# Changing a minibinder against a four-helix bundle

The target is a four-helix bundle protein from a marine sediment metagenome, and the sequence here may be just one domain of it. The site lies along its helices, where hydrophobic side chains mix with polar and charged ones.

Target sequence: MSNIAEGFDRRSDKELTNFLSIARDSSSEVQNDLYIALDLNYISQVEFNQFYQEAKKIAQQINGLMTYLRSSN

Starting binder, 91 residues: SAEFILKFMLEVLEELIEIASNTENEELREVLEEAYDALKALAESDDFGKSLSEVKEVFEKAIKELENSTDPVVQAIAKILKTLLEILKIL

Backbone model:
Amino acid sequence: MSNIAEGFDRRSDKELTNFLSIARDSSSEVQNDLYIALDLNYISQVEFNQFYQEAKKIAQQINGLMTYLRSSN
Amino acid sequence: SAEFILKFMLEVLEELIEIASNTENEELREVLEEAYDALKALAESDDFGKSLSEVKEVFEKAIKELENSTDPVVQAIAKILKTLLEILKIL
């Protein structure tokens, strides 16, 4: 994708979907892993909420960057 | 777990490095690769606390090198690095 000139648009959509999926993944497995981590004091619920908000911000920042790059094409 | 968070951060950096390569900005690419290497070393480290402090310093240096650029791509990437640094502060 990245080695094709028109791939920026297709790569941008796929990459945004991937980052948003990672940031918004609420599957049973992810929730269960976080429950285990909280129970074992690996992370607090506050720390998880902070990470989740920062990950959403990163997804938005990458979307903006990819939109800018597409407009330069 | 910390492993999940670090994997997410490494994937973000991989995408930023690809963007730097596609824009032919060698200096930007080198700064990002240094941050990537430091973060990867943290993920493999036996002493998480010491390595985490070192990674934060690498990210702070990278941000300082990039934040005053007039290139919109470099500016956007510097902002993403700042957000990644906030994640490191959570750990």

All structures and outcomes here are computed predictions, and none has been measured.

The binder starts with two helices against the target. On helix 1, F4, I5 and F8 meet target F51, while I19 reaches target L65, M66 and L69. Helix 4 runs from P72, at target Y68, to I90, near target E47. Each candidate changes the running best and is compared with it, beginning with the starting design.

## T83->A

T83->A is evaluated for its predicted effect on binding, and the call is strongly unfavorable. The threonine, on helix 4, lies against target E54, K57 and I58 and hydrogen-bonds to Q61. With alanine, the binder cannot be placed reliably, plausibly because the hydroxyl for that bond is gone. The starting design stays.

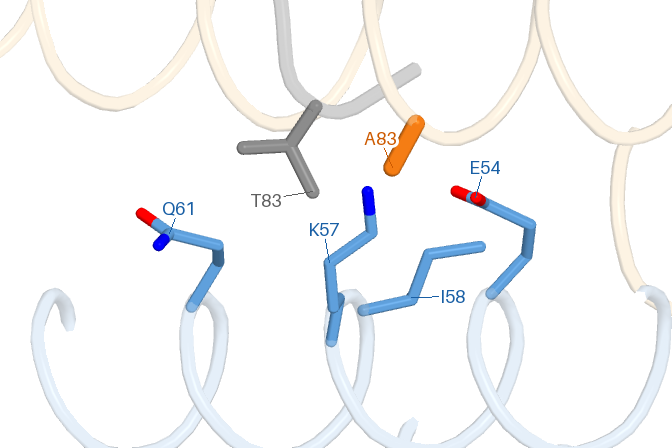
T83->A beside target E54, K57, I58 and Q61, with the old side chain gray, the new one orange and target residues blue. In every panel, a dashed line is a polar contact in that particular model; the text follows the consensus of the predictions, so the two can differ.

## E15->N and I87->L

The predicted annotation for E15->N with I87->L is sharply affinity-reducing. Binder E15, on helix 1, has no steady target contact, whereas I87, on helix 4, rests against target F51 and E54. The candidate has no dependable binding mode and is dropped. Leucine branches differently and may fit less well, but either change could be responsible.

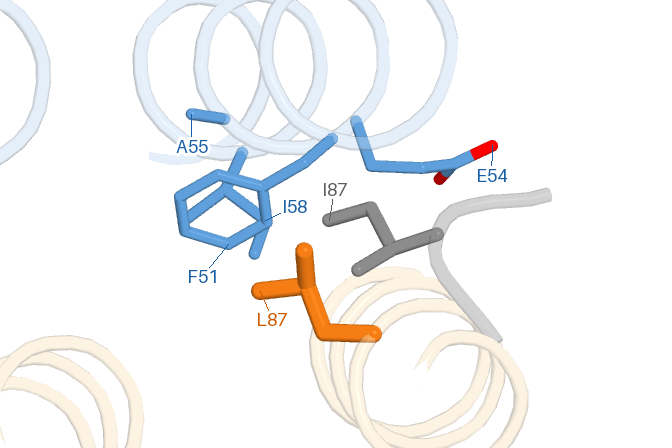
I87->L near target F51, E54, A55 and I58.

## I77->L and I87->L

With I77->L and I87->L, predicted binding weakens. Binder I77, also on helix 4, originally contacts target L65. Again the placement becomes uncertain, and the starting design stays. The shared change casts suspicion on I87->L without isolating it.

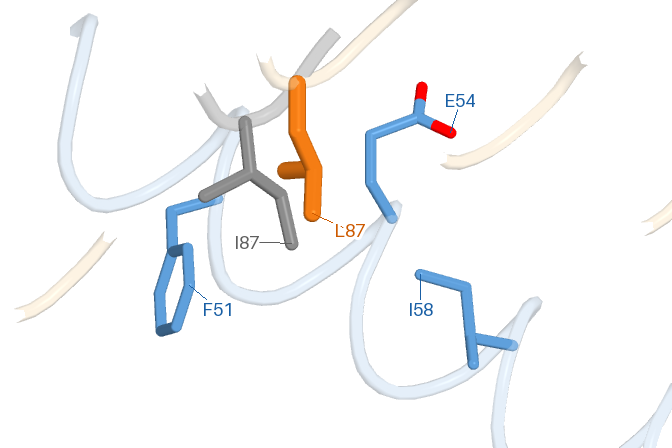
I87->L near target F51, E54 and I58.

## A2->Y and K79->T

In the presence of A2->Y and K79->T, modelled binding appears greatly enhanced. In the binder's opening loop, tyrosine grazes target E47 where alanine had no steady contact. On helix 4, the backbone hydrogen bond from K79 to target Q61 gives way to a light touch from threonine.

The binder also shifts: its F4 gains target L34, its V12 gains target I62, and its F8 trades target F51 for S26. This reseating may matter more than either local contact. Both changes enter the running best.

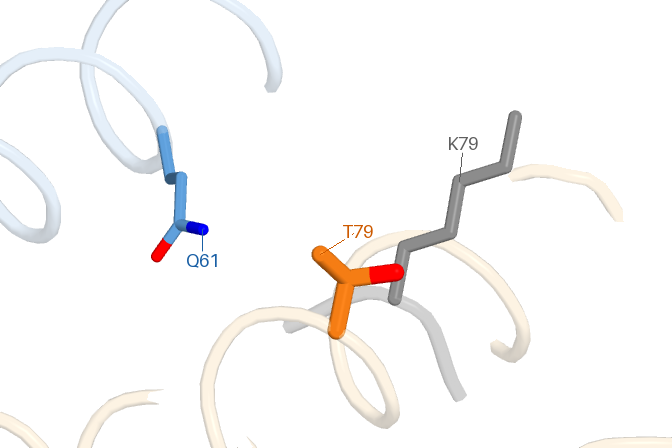
K79->T beside target Q61.

## V73->I

For V73->I, the predicted call is unfavorable. This helix 4 valine contacts target Y68, and the longer isoleucine reaches L69 as well. An added hydrophobic contact might seem useful, so the contacts do not explain the result. Valine stays.

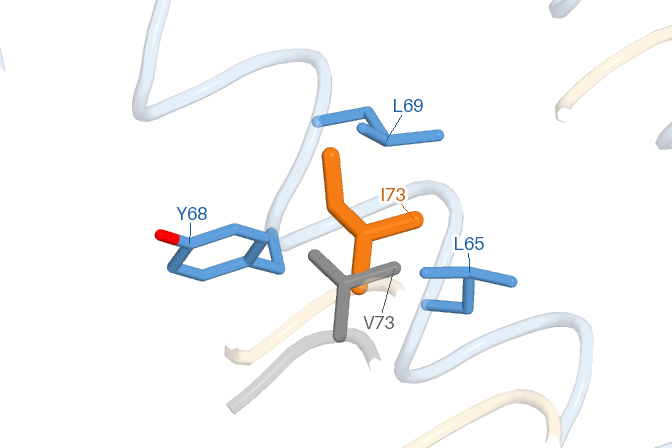
V73->I near target L65, Y68 and L69.

## T83->S

T83->S is annotated as affinity-enhancing in the prediction. Serine keeps the hydrogen bond to target Q61 and the contact with I58, but lets go of E54 and K57. On helix 1, binder I19 and T23 gain target L16, and binder N22 gains target F19. Binder K7 loses a salt bridge to target E29, and binder F8 and V12 lose target A55 and I58, respectively.

Together with the alanine result, this suggests that the hydroxyl matters and threonine's methyl is dispensable. Serine joins the running best.

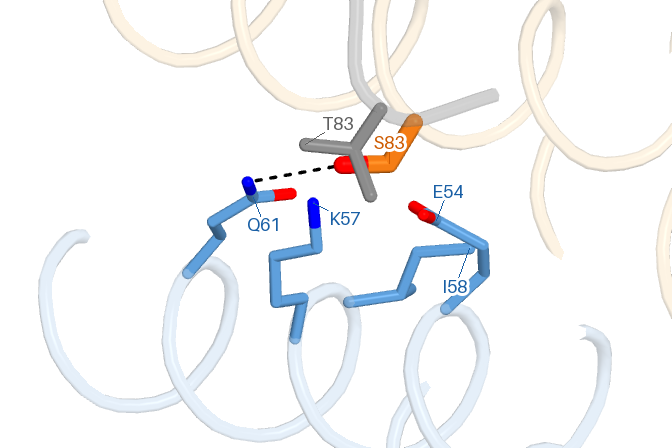
T83->S beside target E54, K57, I58 and Q61.

## F8->A

With F8->A, predicted binding weakens dramatically. The helix 1 phenylalanine spans target S26, S27, V30 and I58. Alanine only brushes V30, and binder F4 loses its own contact with that residue. The ring probably fills space between target helices that a methyl group leaves empty, and it is retained.

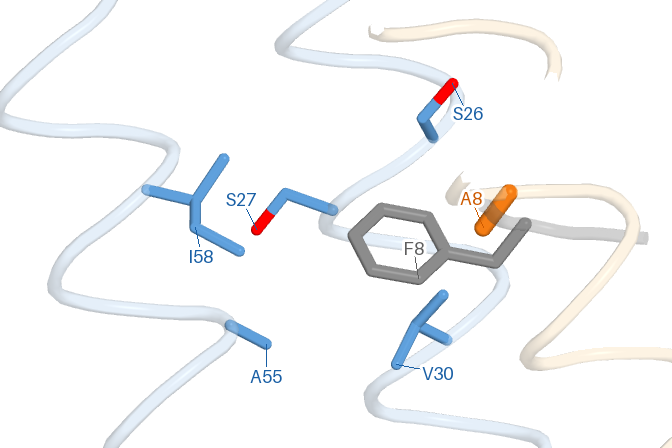
F8->A among target S26, S27, V30, A55 and I58.

## L16->Q and I19->L

In the presence of L16->Q and I19->L, both on helix 1, modelled binding appears much diminished. Binder L16 grazes target L20, and glutamine adds only faint contacts with I62 and L65. Binder I19 sits against target L16, F19 and L20, whereas leucine keeps L16 and turns to L65 and L69.

Binder N22 and T23 also lose their hold on target F19 and L16. Disturbing this hydrophobic patch is a likely cost, though the changes cannot be separated. Neither is kept.

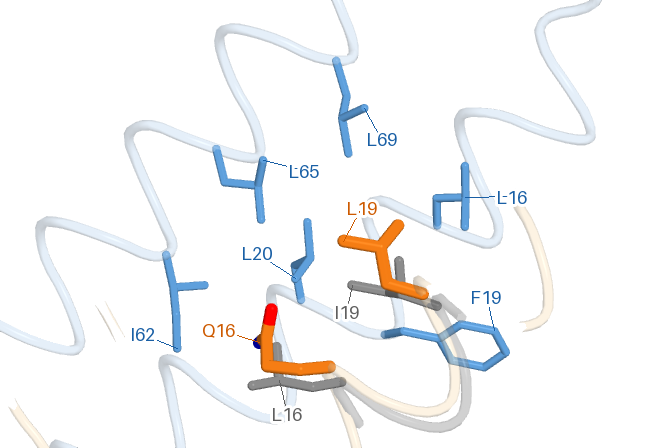
L16->Q and I19->L near target L16, F19, L20, I62, L65 and L69.

## L10->M and E15->N

The predicted call on L10->M with E15->N is strongly unfavorable. On helix 1, neither residue at position 10 contacts the target steadily. Binder E15 now lies against target F19, I22 and A23, and so does asparagine, although binder N22 loses target F19. These contacts explain little, but asparagine's poor helix-forming tendency may contribute. The pair is dropped.

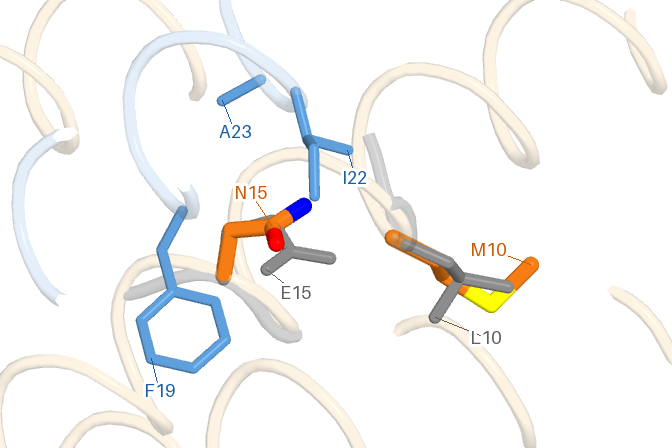
The L10->M and E15->N candidate near target F19, I22 and A23.

## I77->V and L91->V

The predicted annotation for I77->V with L91->V is affinity-reducing. Shortening binder I77 removes its faint contact with target L65. At the binder's C-terminus, valine still meets target F51, as leucine does. Both changes remove hydrophobic bulk, which may loosen packing, and neither is carried forward.

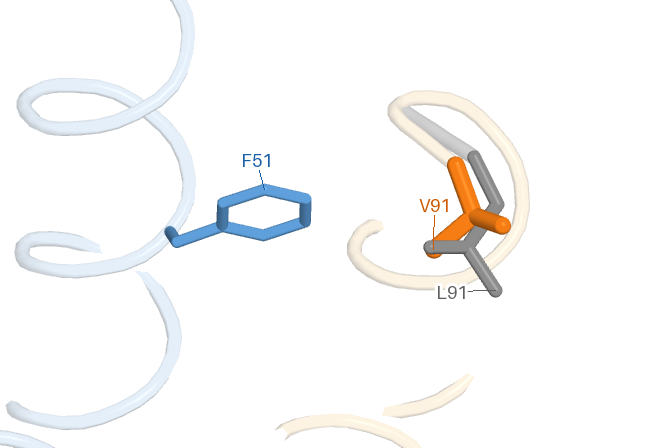
L91->V beside target F51.

## E18->A

With E18->A, computed binding weakens. The helix 1 glutamate lies against target F19, while alanine merely skims target E15. Binder E15 and I19 lose target A23 and L16, respectively, although binder F8 and V12 gain contacts around target I58. Glutamate stays, its carbon chain perhaps helping to cover the target's ring.

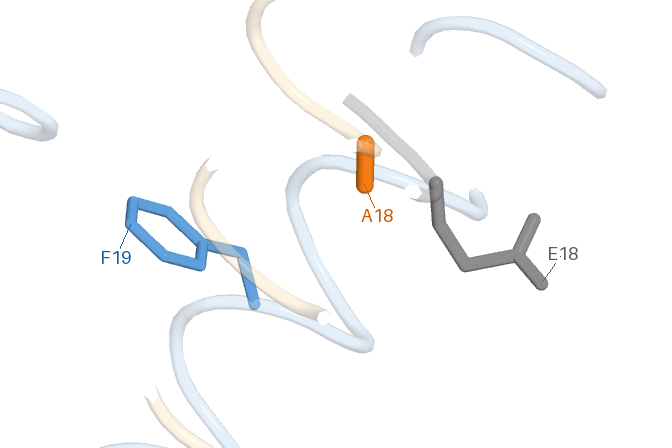
E18->A beside target F19.

## E11->K and L91->R

In the presence of E11->K and L91->R, predicted binding appears greatly diminished. Binder E11, on helix 1, hydrogen-bonds to target S26 despite sitting near the like-charged E29. Lysine instead grazes target L16, T17 and L20. At position 91, arginine abandons target F51 for a salt bridge with E47.

The binder shifts, and its Y2 loses both F51 and a hydrogen bond to E47. The new salt bridge apparently cannot make up for the rearrangement, and the running best stands.

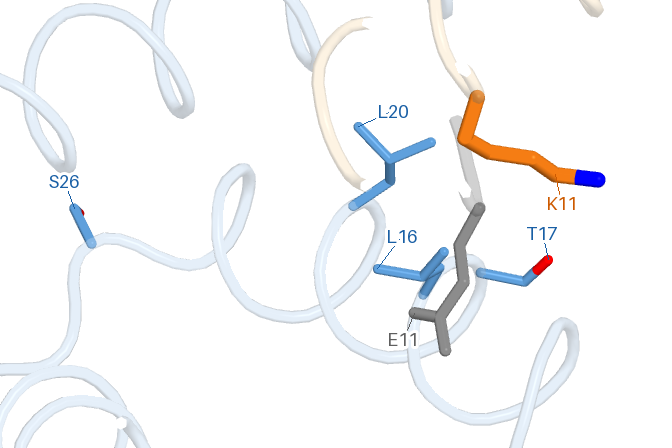
E11->K with target L16, T17, L20 and S26.

## L16->K and I87->V

For L16->K with I87->V, the predicted call is strongly unfavorable. A charge replaces the binder leucine near target L20, and a shorter side chain replaces the isoleucine against target F51 and E54. No trustworthy placement emerges, so the pair is dropped. Each candidate altering I87 has lost its placement, though always alongside another change.

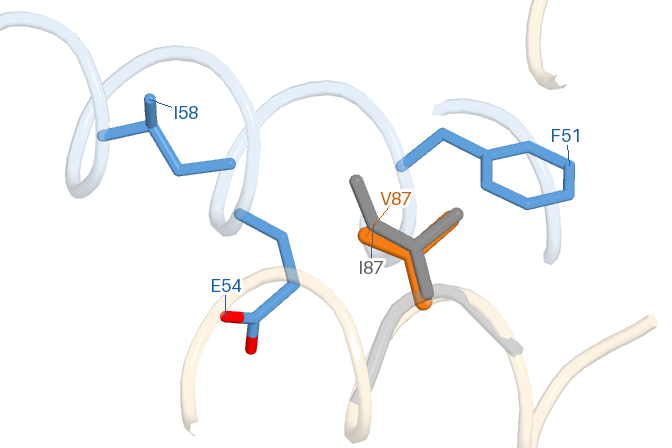
I87->V near target F51, E54 and I58, with the variant laid onto the earlier design's pose.

## E18->Y and L84->I

E18->Y with L84->I is annotated as sharply affinity-reducing in the prediction. Tyrosine keeps the glutamate's contact with target F19, but binder I19 and N22 lose theirs, and binder T23 leaves target L16. On helix 4, isoleucine only brushes target I58, where leucine sits firmly. Crowding around F19 or poorer packing at I58 could be responsible, and neither change is kept.

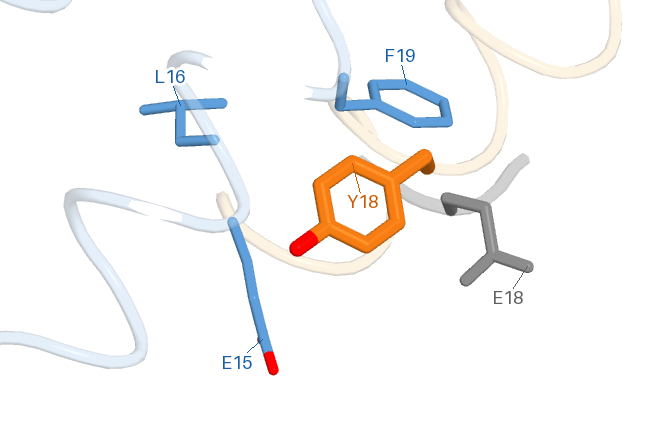
E18->Y near target E15, L16 and F19.

## V12->I and N22->V

With V12->I and N22->V, predicted binding improves. On helix 1, the longer isoleucine turns a glancing contact with target A23 into a full one. Binder N22 contacts only target F19, while valine also reaches target E15 and L16. Added nonpolar surface plausibly suits this patch, though the credit cannot be divided. Both changes enter the running best.

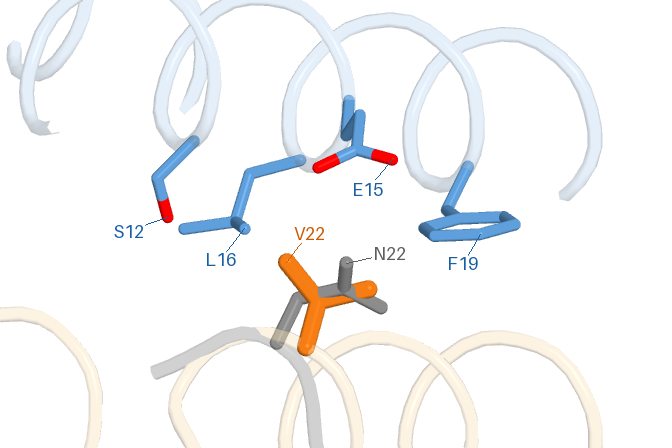
N22->V near target S12, E15, L16 and F19.

## E86->N

In the presence of E86->N, modelled binding appears essentially unaffected. The helix 4 glutamate lies against target E54, bringing like charges together. Asparagine keeps the contact and replaces the repulsion with a hydrogen bond. The contacts do not explain why this brings no clear gain, and glutamate stays.

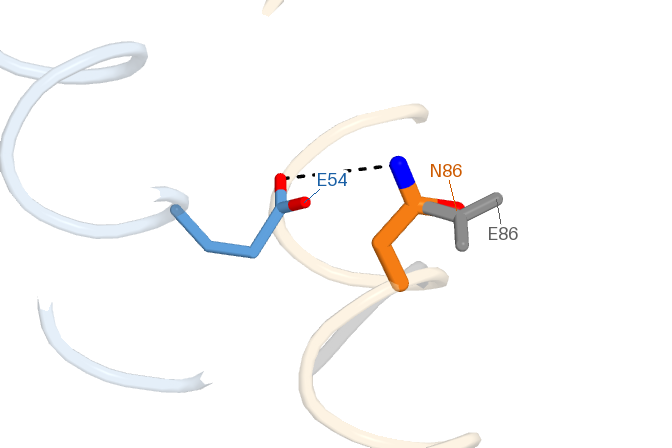
E86->N beside target E54.

## E24->R and E86->N

The predicted call on E24->R with E86->N is neutral. Binder position 24 sits in a loop, without steady target contact in either form. N86 again touches target E54, this time without the hydrogen bond. Charge seems to matter little at these positions, and the running best stands.

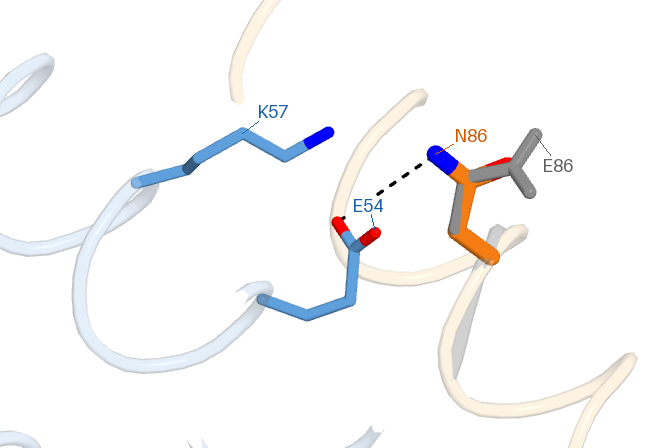
E86->N near target E54 and K57.

## I19->R

The predicted annotation for I19->R is strongly affinity-reducing. Of the isoleucine's target partners, L16, F19 and L20, arginine keeps only L16. Binder V22 loses target E15 and L16, and binder E11 loses packing against target S26. Given the earlier leucine candidate, this patch may need isoleucine's shape as well as its nonpolar character. Isoleucine stays.

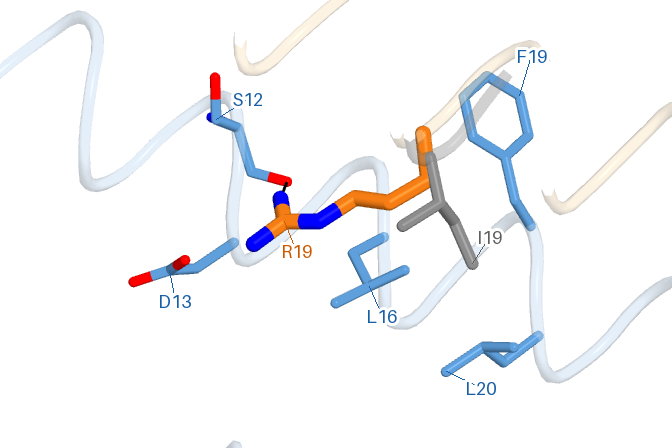
I19->R near target S12, D13, L16, F19 and L20.

## The best design

The best design carries A2->Y, V12->I, N22->V, K79->T and T83->S. It is predicted to bind far better than the start, and its interface is modelled with confidence.

Final sequence: SYEFILKFMLEILEELIEIASVTENEELREVLEEAYDALKALAESDDFGKSLSEVKEVFEKAIKELENSTDPVVQAIATILKSLLEILKIL

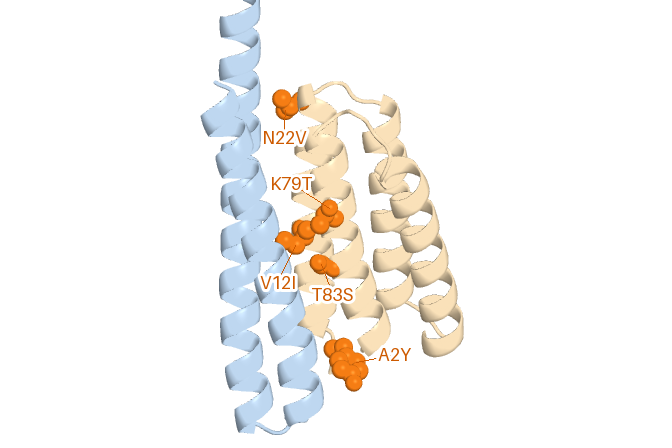
The whole final complex, with the target pale blue, the binder pale orange and side chains that differ from the start as orange spheres.

## What this target wants from a binder

On helix 1, the predictions favor a large aromatic at binder position 8, between target S26, V30 and I58, and isoleucine at 19, against target L16, F19 and L20. Nonpolar I12 and V22 are favored as a pair, and E18 does better than alanine beside target F19. On helix 4, they favor a small hydroxyl side chain at 83, preferably serine, to hydrogen-bond with target Q61.

Evidence from paired changes is less certain. It supports binder Y2 with T79, and keeping I87 and L91 against target F51, L84 against target I58, E11 at target S26 and E15 beside target F19.

The predictions discourage shrinking binder F8, removing the hydroxyl at 83, placing a charge at 19 or enlarging V73. Relieving the like-charge pairing at 86 offers no clear gain. Overall, they favor changes that keep both binder helices seated over those that add one attractive contact.